Q: What surface of the target does this binder cover?

A: Two helical stretches of an ATPase from a Clostridiaceae bacterium, and part of the loop between them. The binder has 87 residues in three helices. Every structure here, and every gain, loss or tie, is computed rather than measured.

Q: The target is: MSSEKFLEQIQRAEAEADDILAAAEAKAIDIQNNAVKRAGAIIDDARLLADEERQKNLAQAEARYREMMQELEQDRKAPPSYLSPDVKDKAVSALAERVVSLFGNN

The starting binder is: SEMSDEEVRKYGRVVLQALKELIDEYEEAVKNNGEDSEEAQVLKYMIRQGARAMIEAYERLKESGDPESKEVLEEMAEISTRIVKIL

Backbone model:
């Protein structure tokens, strides 16, 4: 084997090694980029699901609010309470005192 | 004269806090003395009157459409879940 042919074989082997390294580096970058994209998609999906759950919970709460309104309106037309007027007046006064206290007039 | 939206929001938050406290007291009174006890019935009556005050604030703030009222309106809707179980 001539010395020229031996050097060519060495140079070819080095070029092949460089190609393998470059391909491995390109693959590593692709893996990293795909991981970043998947992480972003997971976060976006989680936000969408959280927003949907929040809207469902709010809709249920608003339905309960309207049910409460109907019950209180029906109660206004209901038979008289078993509480005496004196006890009712004391209860209303106690509620008002609590509201004033929480309002921070201290 | 007429309360501002900010003042109604502050009032509404106070009413919300009062209702939370009254609901806890009602549940304790029912546990200790039963639902038919005078203590439980007085608390239930107070909760009903507080709920009426909350409705007035809710409807005023809902009608005005001020986006700063969104959070307090949501809290009023949420506490209604507890109140309905008591009424």
């Amino acid at each position: 084997m001539s010395s020229e042919k031996f050097l060519e074989q060495i140079q070819r082997a080095e070029a092949e090694a460089d190609d393998i390294l470059a391909a491995a580096e390109a693959k590593a970058i692709d893996i990293q980029n795909n991981a970043v994209k998947r992480a972003g998609a997971i976060i976006d999906d989680a936000r969408l699901l959280a927003d949907e759950e929040r809207q469902k919970n709010l809709a249920q709460a608003e339905a309960r609010y309207r049910e409460m309104m109907q019950e209180l309106e029906q109660d206004r037309k209901a038979p008289p309470s078993y509480l005496s007027p004196d006890v009712k007046d004391k209860a209303v006064s106690a509620l008002a005192e609590r509201v004033v206290s929480l309002f921070g007039n201290n | 004269s007429e309360m501002s939206d900010e003042e109604v929001r502050k009032y509404g938050r106070v009413v919300l806090q009062a209702l939370k406290e009254l609901i806890d007291e009602y549940e304790e009174a029912v546990k200790n003395n039963g639902e038919d006890s005078e203590e439980a019935q007085v608390l239930k009556y107070m909760i009903r009157q507080g709920a009426r005050a909350m409705i007035e604030a809710y409807e005023r703030l809902k009608e005005s459409g001020d986006p700063e009222s969104k959070e307090v309106l949501e809290e009023m809707a949420e506490i209604s879940t507890r109140i309905v179980k008591i009424l």

Trial 1 makes the binder swaps E25V, Q49R and E78K. E25 forms a salt bridge with target R98, Q49 grazes target V92 and L95, and E78 grazes target L58 and A61. Is this an improvement or a regression?

A: A large predicted regression, with no reliable placement on the target. Removing the acidic partner of target R98 may contribute. The start remains the current lead, which each trial builds on until a variant beats it.

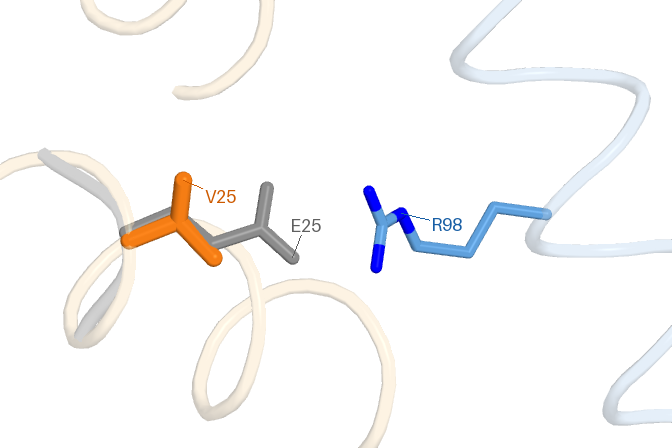
E25V beside target R98, with the variant laid onto the earlier pose, the old side chain gray, the new one orange and the target residue blue. In every panel, a dashed line is a polar contact in that particular model; the description keeps to bonds found in a majority of the models.

Q: Trial 2 makes S80V and V84Q in helix 3. S80 lies against target R64, Y65 and M68, and V84 against target E67 and M68. Should these go into affinity maturation?

A: No; they are predicted to undermine binding. V80 keeps its neighbours and Q84 hydrogen-bonds to the backbone of target R64, but binder M54 and A77 lose packing, which may outweigh that bond.

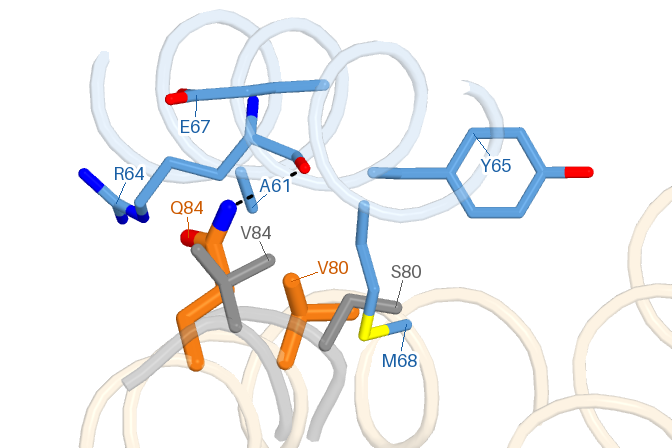
S80V and V84Q with target A61, R64, Y65, E67 and M68.

Q: Trial 3 combines K10E, K62R and E74V. K10 rests on target F103, K62 skims target E62, and E74 pairs with target R54 while touching L58. In which direction does binding move?

A: Downward, in the prediction. E10 still meets target F103, but V74 has no stable partner and R62 sits near target R66. Trading a salt bridge for like-charge repulsion is a plausible cause.

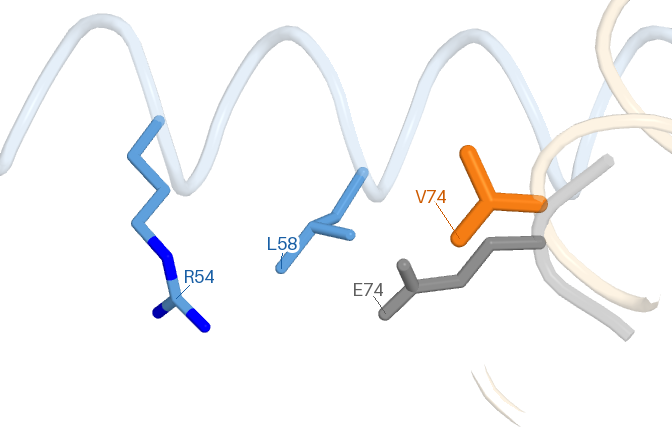
E74V with target R54 and L58.

Q: Trial 4 has L22F, R52K and L87V. L22 touches target R98, R52 bonds to target D75 and the L72 backbone, and L87 touches target M68 and L72. Does it bind more tightly or more loosely than the current lead?

A: Far more loosely, as modelled, with no convincing bound arrangement. Lysine may not reproduce arginine's hydrogen bonding, though any of these swaps could be responsible.

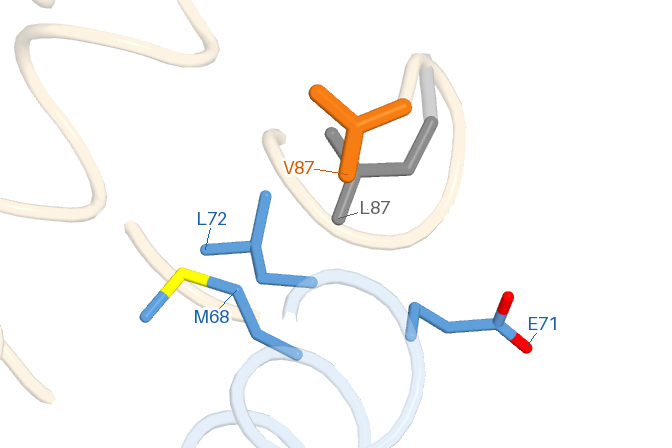
L87V, laid onto the earlier pose, with target M68, E71 and L72.

Q: Trial 5 brings A18G, M46Y and V84F. A18 meets target R98, M46 lies along target A91, A94 and L95, and V84 meets target E67 and M68. What is the net effect?

A: A large computed loss in binding, and an uncertain pose. Glycine may loosen helix 1, or the aromatic rings may crowd their sites.

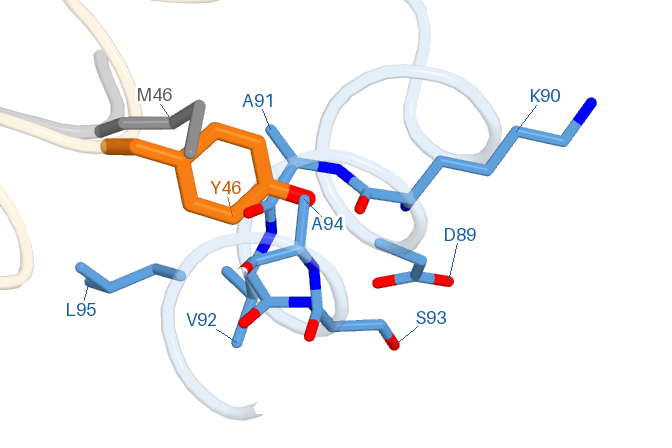
M46Y, laid onto the earlier pose, with target residues including A91, A94 and L95.

Q: Trial 6 pairs R48Q with K62E. R48 touches target L72 and forms a salt bridge with D75, while K62 skims target E62. Improvement or regression?

A: A large predicted regression, without a dependable pose. Charge may explain it, since both swaps remove a positive group near a target acid.

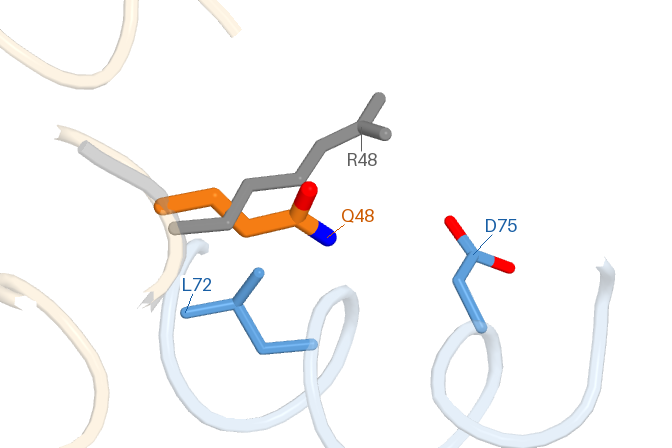
R48Q with target L72 and D75.

Q: Trial 7 makes Q49L, E74V and S80F. Q49 grazes target V92 and L95, E74 engages target R54 and L58, and S80 meets target R64, Y65 and M68. Are these worth keeping?

A: They are optional; predicted binding is about the same, and the current lead stays. L49 settles against target V92 and L95, V74 touches target N57, and F80 keeps serine's neighbours. Added nonpolar packing may offset the lost bridge to target R54.

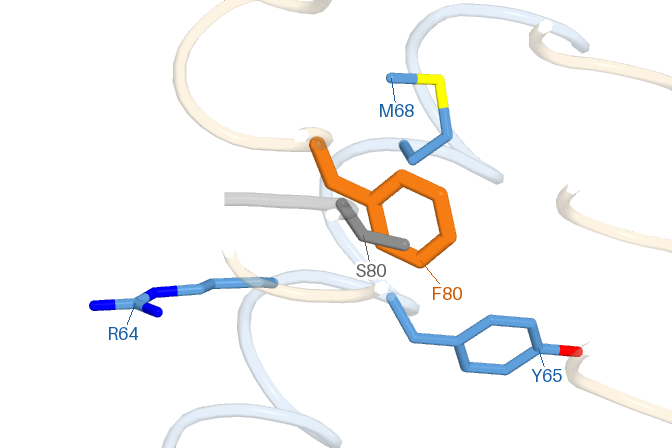
S80F with target R64, Y65 and M68.

Q: Trial 8 has V14I, E38A and I55L. V14 sits against target V99, L102 and F103, E38 brushes target V87, and I55 contacts target Y65, M68 and M69. Which way does binding go?

A: Sharply downward, by prediction. No trustworthy pose emerges, so contacts cannot explain it, though even conservative swaps can disturb a close fit.

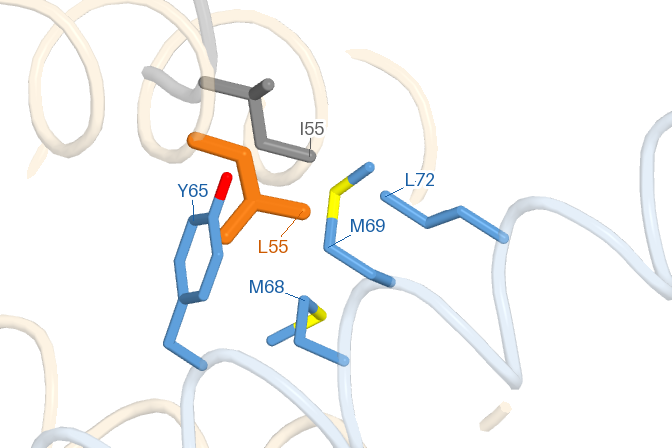
I55L with target Y65, M68, M69 and L72.

Q: Trial 9 makes Q17M and E59D. Q17 touches target L102, and E59 hydrogen-bonds to target Y65. Tighter or looser?

A: Looser, as modelled. M17 still touches target L102, the shorter D59 hardly reaches target Y65, and binder R48 loses packing against target D75. Reduced reach may matter, but neither swap is isolated.

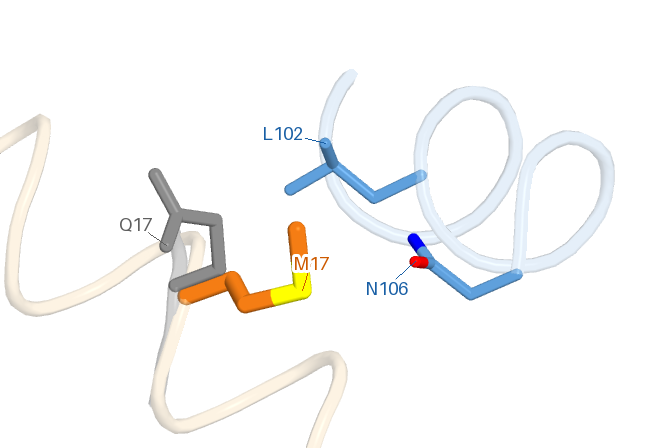
Q17M with target L102 and N106.

Q: Trial 10 combines V14I, Q17P and S80Y. V14 and Q17 together cover target V99, L102 and F103, and S80 meets target R64, Y65 and M68. What is the net effect?

A: A large predicted loss, with no clear binding position. Proline is a suspect because it breaks backbone hydrogen bonding within a helix.

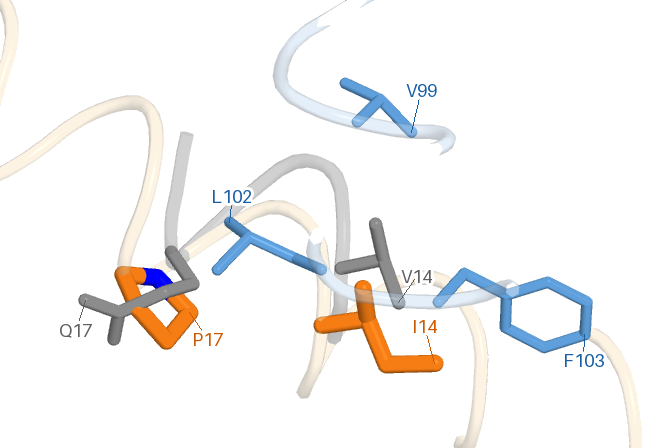
V14I and Q17P with target V99, L102 and F103.

Q: Trial 11 brings E25R, E59K and V84P. E25 pairs with target R98, E59 bonds to target Y65, and V84 touches target E67 and M68. Is it an improvement or a regression?

A: A large computed regression. The pose shifts, and none of the new residues holds a steady contact. R25 may be repelled by target R98, and proline probably distorts helix 3.

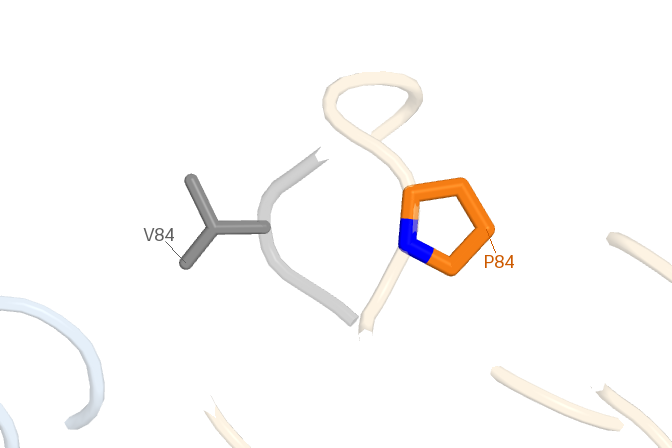
V84P, with the old binder laid onto the new pose and no target residue near enough to draw.

Q: Trial 12 makes R48K and E78F. R48 engages target L72 and D75, while E78 only grazes target L58 and A61. Should these go into affinity maturation?

A: Yes; they are predicted to boost binding, and this becomes the current lead. K48 preserves the packing and salt bridge, while F78 lies against target N57, L58 and A61. A ring likely suits that largely nonpolar patch better than a carboxylate, though the credit belongs to the pair.

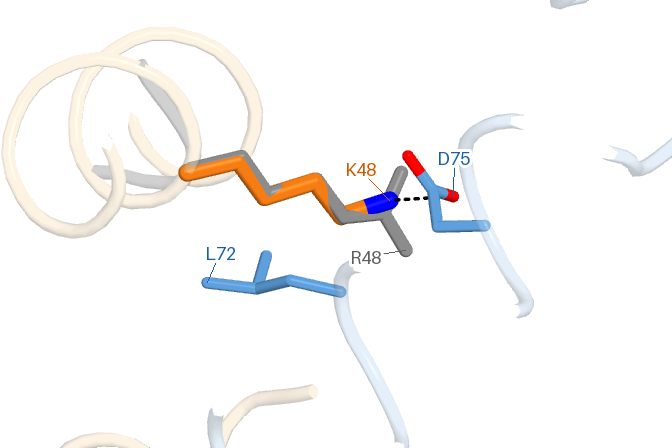
R48K with target L72 and D75.

Q: Trial 13 adds V14L, E25L and I55Q. V14 touches target V99, L102 and F103, E25 pairs with target R98, and I55 contacts target Y65, M68 and M69. Where do these push binding?

A: Far downward, in the prediction. L14 keeps only target F103, L25 scarcely reaches target R98, and Q55 keeps only target M69. Losing the bridge along with nonpolar packing probably explains it.

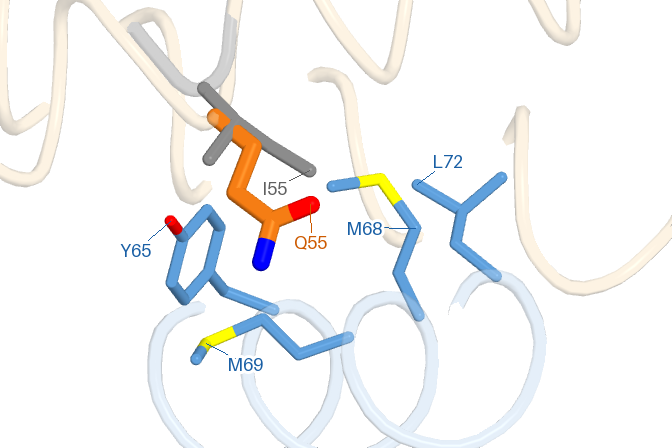
I55Q with target Y65, M68, M69 and L72.

Q: Trial 14 has A18S and L22Q, where both old residues rest against target R98. Does it bind more tightly or more loosely?

A: More loosely, as computed. Both new residues merely brush target R98, and helix 1 loses other contacts with target V99, L102 and F103, despite gains on helix 2. These side chains may offer too little nonpolar surface to the arginine's hydrocarbon stem.

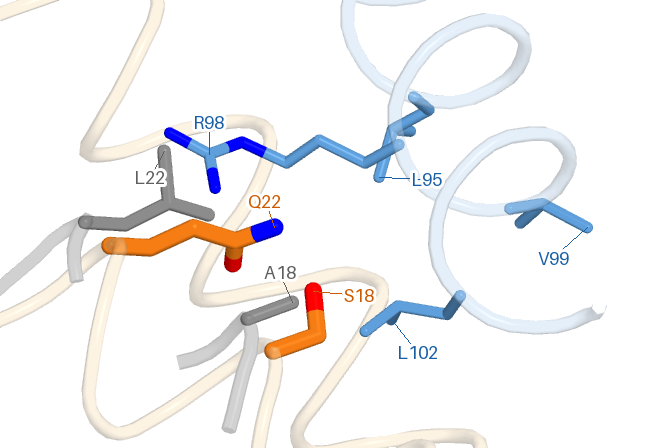
A18S and L22Q with target L95, R98, V99 and L102.

Q: Trial 15 makes A77Y and K85D. A77 touches target A61 and E62, and K85 has no stable partner. What is the net effect?

A: No net effect is predicted, so neither carries forward. Y77 adds contacts with target L58 and Y65, and D85 pairs with target R64, while binder E59 loses its bond to target Y65. The contacts do not clearly explain the tie.

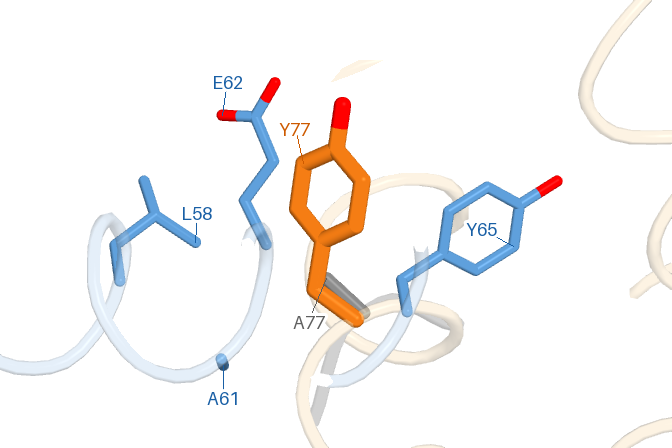
A77Y with target L58, A61, E62 and Y65.

Q: Trial 16 combines V14A, A18T and A77Y. V14 touches target V99, L102 and F103, A18 meets target R98, and A77 meets target A61 and E62. Improvement or regression?

A: A predicted improvement, making this the current lead. A14 gives up target V99, T18 picks it up, and Y77 adds target Y65. Binder M3 reaches target F103, and binder K10 bonds to that residue's backbone. Since A77Y only ties alongside K85D, the helix 1 swaps may help by allowing a closer fit.

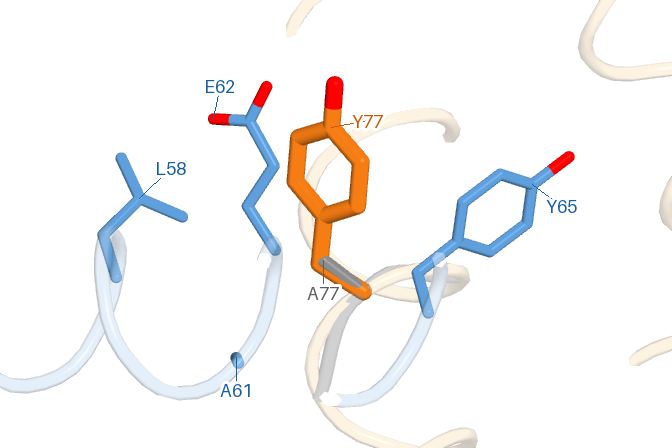
A77Y with target L58, A61, E62 and Y65.

Q: Trial 17 brings A14L, M54S and F78H. A14 touches target L102 and F103, M54 meets target Y65 and M68, and F78 covers target N57, L58 and A61. Should these be kept?

A: No; they are expected to undermine binding severely. L14 keeps alanine's partners and S54 hydrogen-bonds to target Y65, but H78 has no lasting contact. Lost nonpolar packing is a likely cause, and leucine's bulk may explain why binder M3 and K10 lose interactions with target F103.

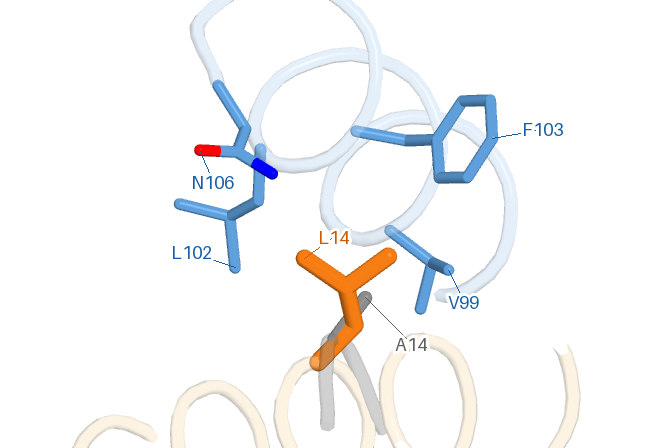
A14L with target V99, L102, F103 and N106.

Q: Trial 18 makes I55V, I83V and K85D. I55 contacts target Y65, M68 and M69, I83 touches target M68, and K85 lacks a steady partner. Which way does binding move?

A: Nowhere; predicted binding stays put, as does the current lead. V55 loses target M68, V83 retains it, and D85 pairs with target R64, perhaps compensating for thinner packing.

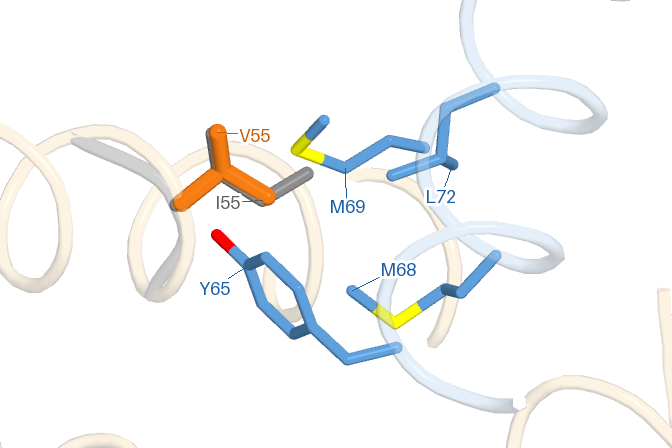
I55V with target Y65, M68, M69 and L72.

Q: Which design is best overall?

A: The one from trial 16, carrying V14A, A18T, R48K, A77Y and E78F. It is predicted to bind far better than the start, with a confidently modelled interface.

Its sequence is: SEMSDEEVRKYGRAVLQTLKELIDEYEEAVKNNGEDSEEAQVLKYMIKQGARAMIEAYERLKESGDPESKEVLEEMYFISTRIVKIL

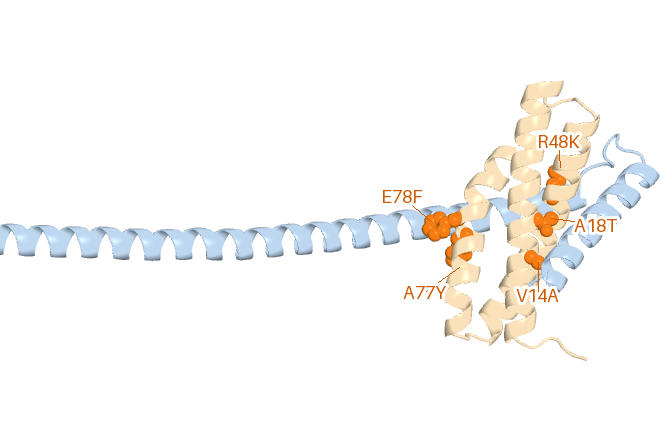
The final complex, with the target pale blue, the binder pale orange and side chains that differ from the start as orange spheres.

Q: What does this target want from a binder?

A: The predictions favor broad nonpolar packing flanked by matched charges, though the grouped swaps make each position's role an inference. On binder helix 1, they favor a small A14 with T18 against target V99, L102 and F103, plus nonpolar L22 and acidic E25 at target R98.

On helix 2, they favor keeping Y45 and M46 around target A91, positive side chains at 48 and 52 for target D75, and nonpolar ones at 54 and 55 for target Y65, M68 and M69. On helix 3, they favor aromatic rings at 77 and 78 over the target stretch from N57 to Y65, with nonpolar 83, 84 and 87 around target M68.

They disfavor combinations that put proline in a helix, enlarge position 14, remove the charges at 25 or 48, or make 22, 54, 55 or 84 polar.